The surface that the nanobody covered lay on one side of CXXS1, a thioredoxin-like protein from the grass family, where the end of a helix, neighboring loops and two strands come together, flanked by the protein's two tails. All structures and effects on binding described here were computed rather than measured, and may be mistaken.

The target sequence was: MEIQQQKGVGNSKVVKVEKEESWDLFVNQASNEGHPVVAHFGASWCVTSLSMNYKFEELAQTHPEILFLYVDVDDVQSVSSKLGVKAMPTFFLIKDKEVVNKIVGANPDEVKKMVDASAESFGVTAPPDIVVE

The starting nanobody was: QVQLVESGGALVQPGGSLRLSCAASGFPVSSAYSRWYRQAPGKEREWVAGMRGVDGFTSYEDSVKGRFTISRDDARNTVYLQMNSLKPEDTAVYYCNVRYGRDYWGQGTQVTVSS

Modelled complex:
Amino acid sequence: MEIQQQKGVGNSKVVKVEKEESWDLFVNQASNEGHPVVAHFGASWCVTSLSMNYKFEELAQTHPEILFLYVDVDDVQSVSSKLGVKAMPTFFLIKDKEVVNKIVGANPDEVKKMVDASAESFGVTAPPDIVVE
Amino acid sequence: QVQLVESGGALVQPGGSLRLSCAASGFPVSSAYSRWYRQAPGKEREWVAGMRGVDGFTSYEDSVKGRFTISRDDARNTVYLQMNSLKPEDTAVYYCNVRYGRDYWGQGTQVTVSS
């Protein structure tokens, strides 16, 4: 039940994951909606992780077909442990609940390439020319 | 069974407004990626607007930004496209598309902007 959820209002387009249950819900719903997920695992004490925040937000604003998540590894340790995050920042590309790409380190060009390739490979099924049988 | 039924298409004068509806059944629209497409005669179908279910993020094709608004009513399980300041080039069949595991399409509703 949603009491005060507003739709279509975005300050930031990067969704912060507050706990493991939210991670599971976001990844599962993204799979149902057909969104690739790009997740940034970082920490507030990590300068190189913080340096990526602006670029990550820029990518999120320009790729509405992709769900962008931020996970603070100290706040959601179970998820970062499951995914084997050893260094920050780490970025994952997830399609249909499966990790399909990983970038370790603050490399904005590599993250952009991963995001752009995901968007280009994500197609919209056209309606059939012949409607119903 | 998943069904999408569009309605609200009409003949309207330039500068006018219409609201299209896409009534969904078989799944909650709040759990789906909702989109509007349109196809003018002799042209390829083009994306118009989208709304993510997961966070409500909306996006628009450049030529409709500021004139069209996608929204949804979760209690009625319906997606809307409010179209303002309509122009003759907005004339098209408008299609609702929803992705919920797979793509589902409505039958389309005709919008004609003409004096």

Residues are numbered sequentially along each chain, without an antibody numbering scheme. Each mutant was built on the best design so far and compared with it.

The first mutation was T58N, in the binder's CDR2. The starting design could not be placed reliably on the target, so the threonine had no contacts to assign. The mutant ranked better, and T58N was kept. The asparagine made no consistent contact with the target, which left the gain unexplained.

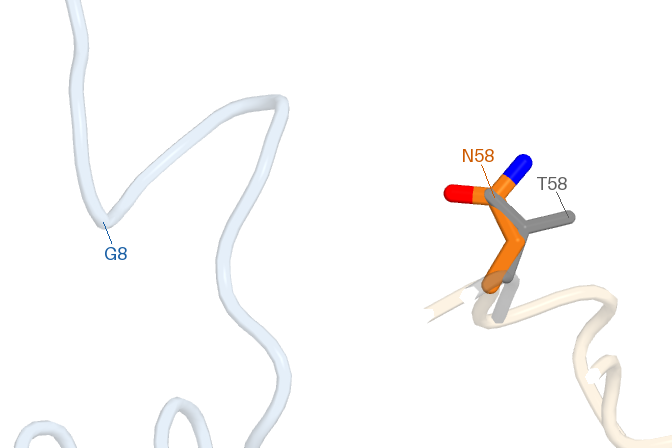
T58N near target G8, with the old side chain in gray, the new one in orange and target residues in blue. These views use one predicted model apiece and draw its polar contacts as dashes; a bond that most other predictions lack is treated as absent in the text.

Y100D replaced a CDR3 tyrosine that only grazed target N32. It was computed to be favorable and was carried forward. The aspartate grazed N32 too, while elsewhere binder Y37 came to rest on target A126, binder S30 lost a backbone hydrogen bond to target Q29, and binder F57 left target Q61. A large ring with so little to pack against was probably dispensable, and the benefit may have come from a small resettling of the binder.

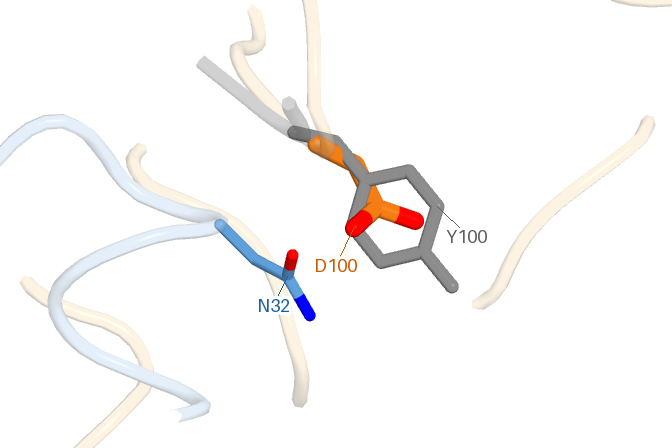
Y100D beside target N32.

In CDR2, D55 lightly touched target V15 and L67, and D55N exchanged its carboxylate for a neutral amide. This mutant ranked far worse, with no dependable placement on the target. Because the two side chains are nearly the same shape, the charge may have mattered, perhaps through attraction to nearby target K13 or by steadying the loop. The light contacts alone did not explain it.

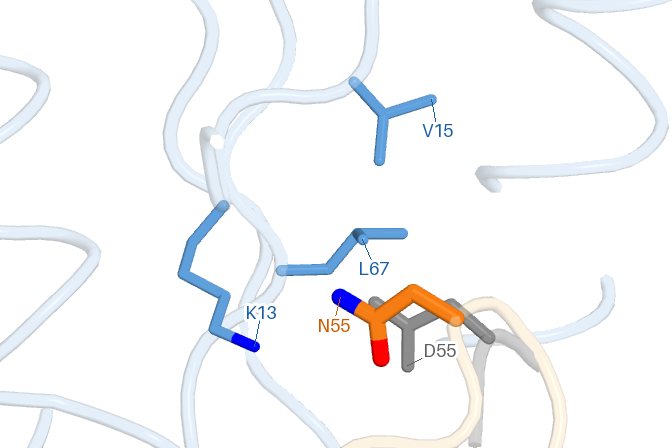
D55N with target K13, V15 and L67.

R52L+F57N changed two CDR2 residues together. R52 had packed against target H35 and L67 and hydrogen-bonded to the backbone of P64 and I66, while F57 had lain against target K13 and P64. The pair was computed to be strongly unfavorable, and the binding position became uncertain. Leucine cannot replace arginine's hydrogen bonds, and asparagine offers less surface than phenylalanine, but this mutant could not separate the two losses.

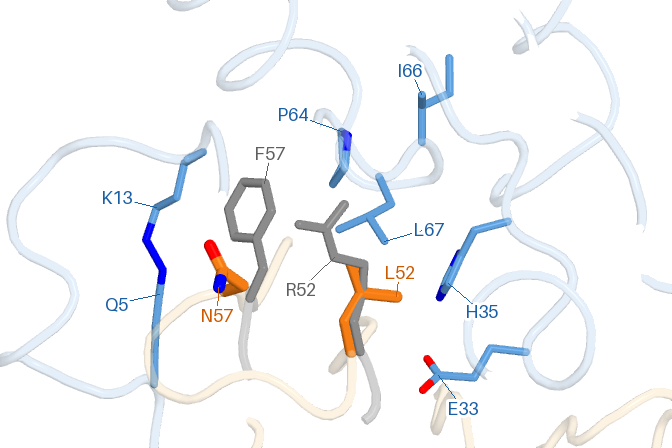
R52L+F57N laid onto the earlier design's pose, with target residues including K13, H35, P64, I66 and L67.

R52Y put an aromatic ring in place of the same arginine, the one reaching the target backbone at P64 and I66. The result ranked far worse, and no trustworthy complex emerged. Arginine can donate hydrogen bonds to several backbone carbonyls from the tip of a flexible chain. A stiff ring with a single hydroxyl probably could not reproduce that arrangement.

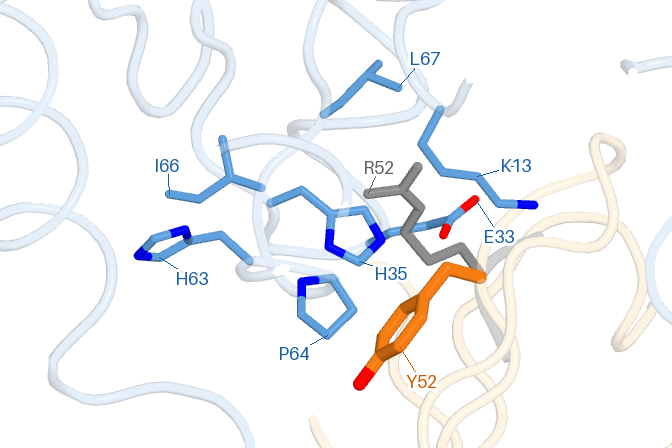
R52Y laid onto the earlier design's pose, with target residues including H35, P64, I66 and L67.

F57S+G101E altered two loops. CDR2's F57 had packed on target K13 and P64, and CDR3's G101 had shared a backbone-to-backbone hydrogen bond with target N32. The double mutant ranked better and became the best design so far. S57 now hydrogen-bonded to K13, as did the backbone of binder N58, and E101 kept the bond to N32 while adding packing against it. Binder Y37 lost its contact with target A126. A small polar group plausibly suited the lysine, and glutamate supplied surface that glycine lacked, but neither mutation could be credited alone.

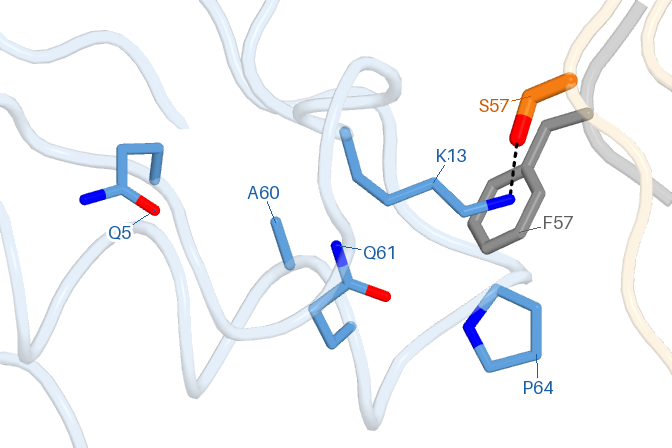
The F57S mutation of F57S+G101E, with target residues including Q5, K13 and P64.

Next came R35P, at a CDR1 arginine that made only glancing contact with target E65. It proved strongly unfavorable in the calculation, leaving the binder without a well-defined position. The mutation removed a positive charge near a glutamate. Proline also lacks a backbone NH and restricts the chain, so it may have disturbed the nanobody's own structure.

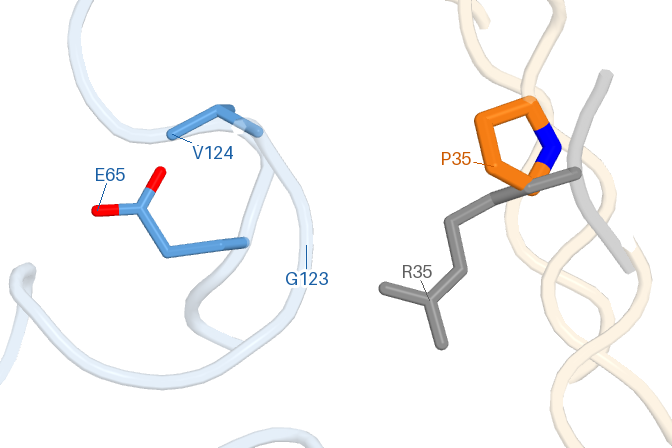
R35P with target E65, G123 and V124.

G53R added a long side chain to a CDR2 glycine whose backbone hydrogen-bonded to target E33. The mutant ranked far below the best design so far and could not be placed with confidence. Arginine beside glutamate sounds attractive, but a backbone this close to its partner may leave no room for a side chain. The turn may also have needed glycine's flexibility.

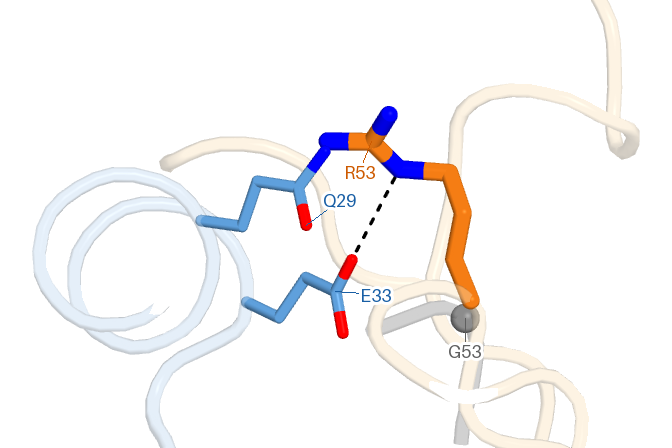
G53R next to target Q29 and E33.

In V54R+R99Y, both old residues touched target E33. V54, in CDR2, packed among target F26, Q29, E33 and L67 and bonded to E33 through its backbone, while R99, in CDR3, lay against target E33 and G34. Together the mutations were computed to be highly unfavorable, and the model settled on no clear binding mode. Arginine was probably a poor fit for the partly hydrophobic niche that held valine, and tyrosine removed a positive charge near E33. Either could have been responsible.

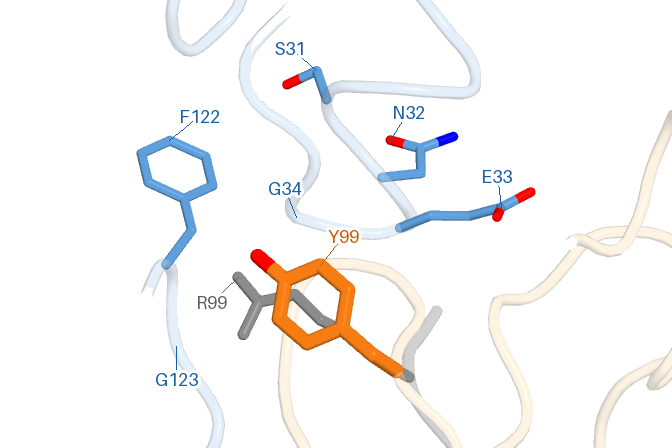
The R99Y mutation of V54R+R99Y laid onto the earlier design's pose, with target residues including N32, E33 and G34.

S59G removed a small CDR2 side chain that rested on target P64. This ranked far worse. The glycine had no lasting contact with the target, although binder D55 gained packing on target L67. Losing the contact with P64, loosening the binder's backbone, or both could account for the drop.

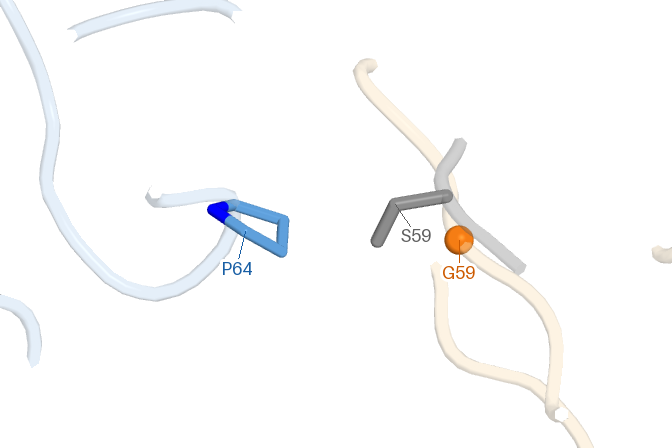
S59G beside target P64.

D103H changed a CDR3 aspartate that just brushed T125 in the target's C-terminal tail. The computed effect was strongly unfavorable. Histidine brushed target V131 instead, and binder W47 picked up packing on target F122. The tail appeared to lie differently, but such slight contacts did not explain so large a penalty.

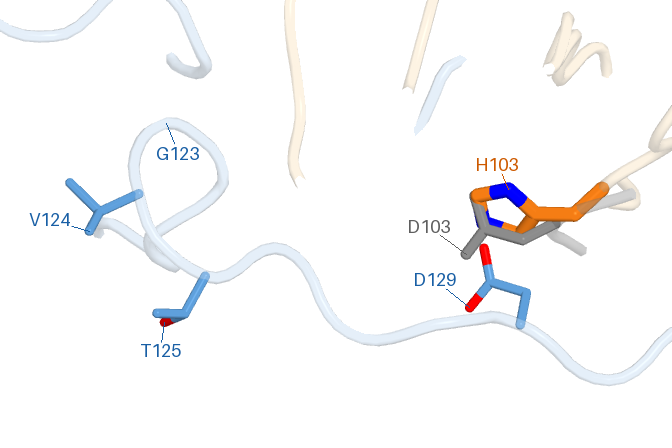
D103H with target G123, V124, T125 and D129.

R52Q offered a polar but shorter, neutral replacement for the arginine that packed on target H35 and L67 and bonded to the backbone of P64 and I66. It ranked far worse, with no reliable position for the binder. Glutamine can donate hydrogen bonds, so polarity alone seemed insufficient. The site probably needed arginine's reach, its charge or its several donors.

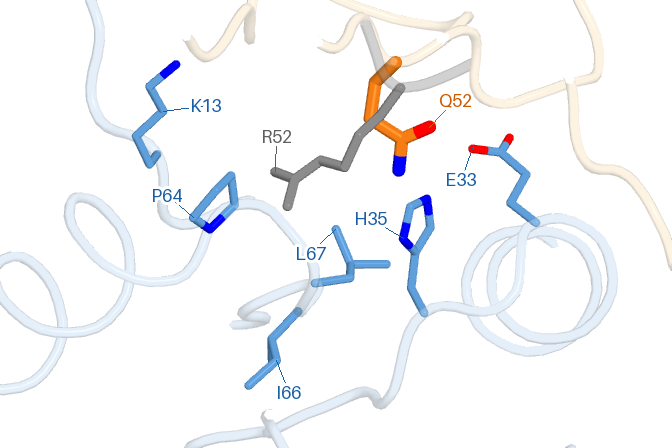
R52Q laid onto the earlier design's pose, with target residues including H35, P64, I66 and L67.

Y33G stripped the ring from a CDR1 tyrosine that packed against target E33, H35 and E65 and hydrogen-bonded to E65. The mutation was computed to be very unfavorable. The glycine hardly reached target E33, and the binder shifted, with its R35 bonding to the backbone of target E33 and its D74 meeting target I3. These new contacts apparently could not replace a side chain that had bridged the helix end and the E65 loop.

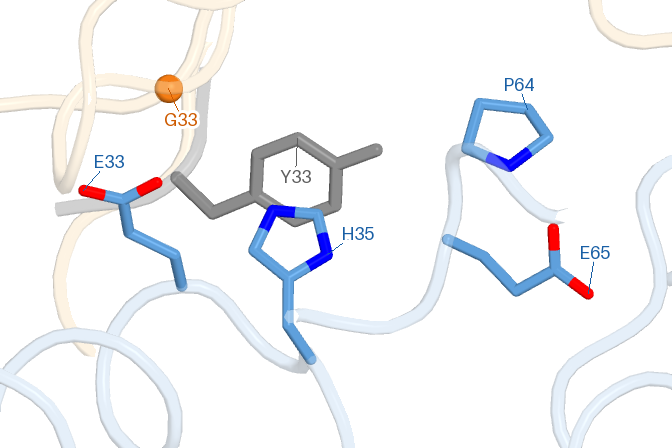
Y33G among target E33, H35, P64 and E65.

R52L was then tried alone, exchanging the arginine that lay on target H35 and L67 and bonded to P64 and I66 for a purely hydrophobic residue. The mutant ranked far worse and had no convincing placement. R52L was thus damaging without F57N. With leucine, tyrosine and glutamine all faring badly, the likeliest reading was that this position needed packing and long-reaching hydrogen bonds together.

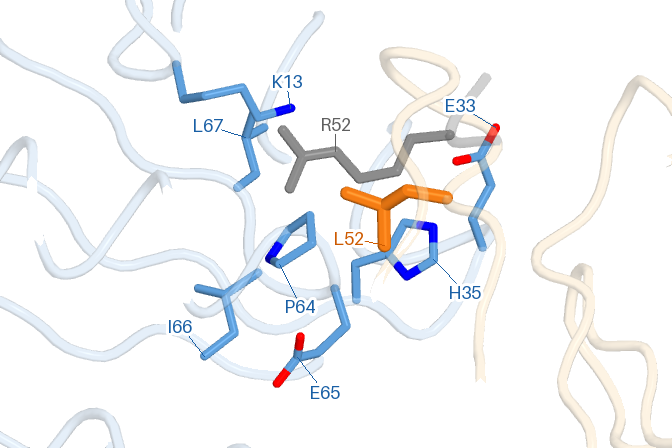
R52L with target residues including H35, P64, I66 and L67.

D55S shortened the CDR2 aspartate, which by now packed on target V15. The calculation found this strongly unfavorable, and the binder's position was again unresolved. Serine and asparagine are both polar but uncharged, so the two results pointed toward a role for the carboxylate, though no salt bridge to the target was seen to confirm it.

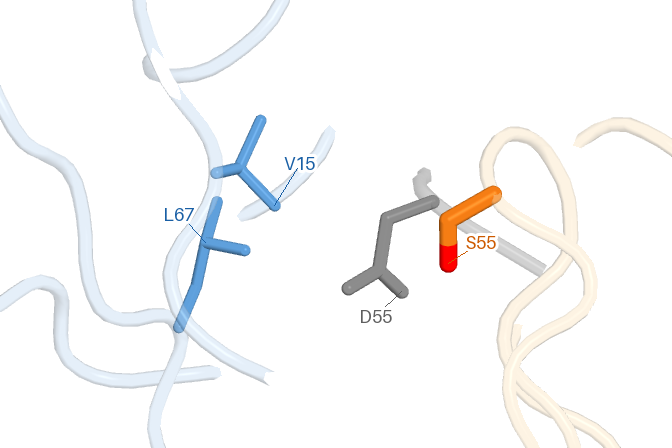
D55S laid onto the earlier design's pose, with target V15 and L67.

N58P changed the CDR2 residue whose backbone hydrogen-bonded to target K13. It ranked far worse. The proline kept that bond and packed on target Q5, and binder Y37 gained contact with target P127. However, the binder shifted, costing R52 its bond to target P64 and V54 its packing on target E33. Proline's rigid ring probably distorted CDR2, trading central contacts for peripheral ones.

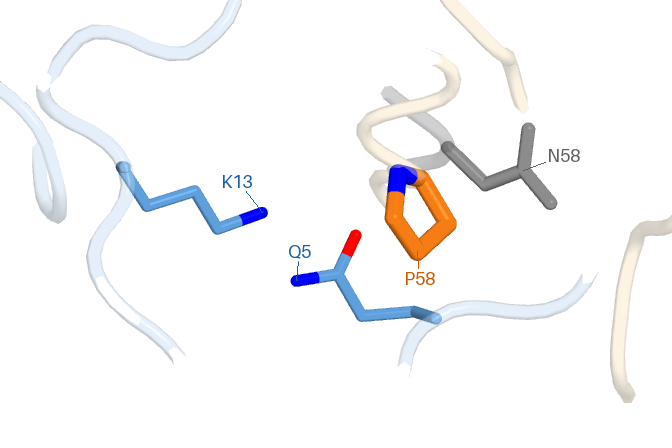
N58P with target Q5 and K13.

G56Q gave a side chain to a CDR2 glycine that had no regular contact with the target. The mutant ranked better, and the mutation was kept. Glutamine lightly touched I3 and Q5 in the target's N-terminal tail, and binder Y37 gained packing on target P127. There seemed to be room here for a flexible polar side chain, although such light contacts only partly explained the gain.

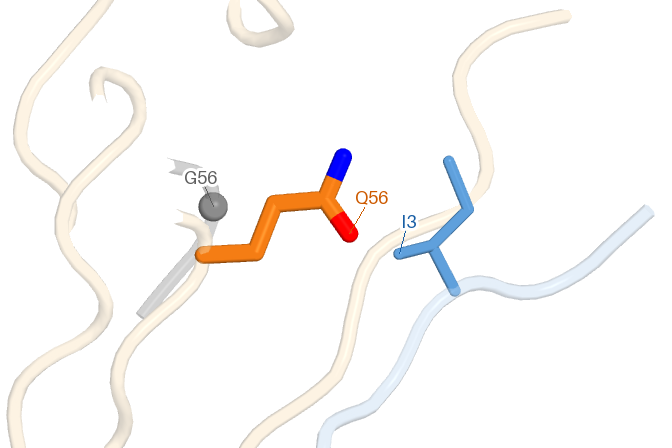
G56Q near target I3.

The best design overall carried G56Q+F57S+T58N+Y100D+G101E. It ranked far better than the start, with a moderately confident predicted interface.

Its sequence was: QVQLVESGGALVQPGGSLRLSCAASGFPVSSAYSRWYRQAPGKEREWVAGMRGVDQSNSYEDSVKGRFTISRDDARNTVYLQMNSLKPEDTAVYYCNVRDERDYWGQGTQVTVSS

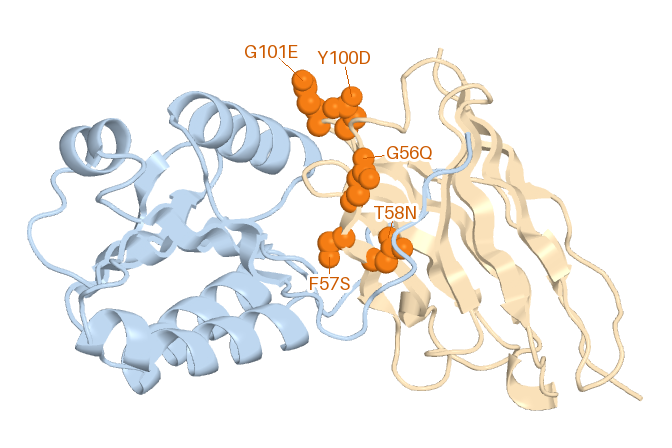
The whole final complex, with the target in pale blue, the binder in pale orange and the side chains that differ from the start as orange spheres.

The predictions favored a binder centered on CDR2, with R52 reaching the target backbone at P64 and I66, G53 close against target E33, and a compact hydrophobic V54 beside target F26 and L67, though V54 was never mutated alone. Around these, they favored aspartate at binder position 55, glutamine at 56, and small polar residues at 57 to 59 along target K13 and P64. In CDR1, they favored the ring of Y33 and the charge of R35, which formed a salt bridge with target E65 in the final model. In CDR3, R99 lay on target E33 and G34, D100 and E101 were accommodated near target N32, and D103 rested on target P128. Framework residues also met the target's tails, with binder R19 pairing with E2 and binder R45 and W105 packing on P127 and I130, but these went untested.

The predictions disfavored replacing binder R52, neutralizing D55, putting histidine at 103, adding bulk at G53, cutting Y33 or S59 down to glycine, and placing proline at 35 or 58. The favorable mutations lay at the margins of the site and left the central contacts intact.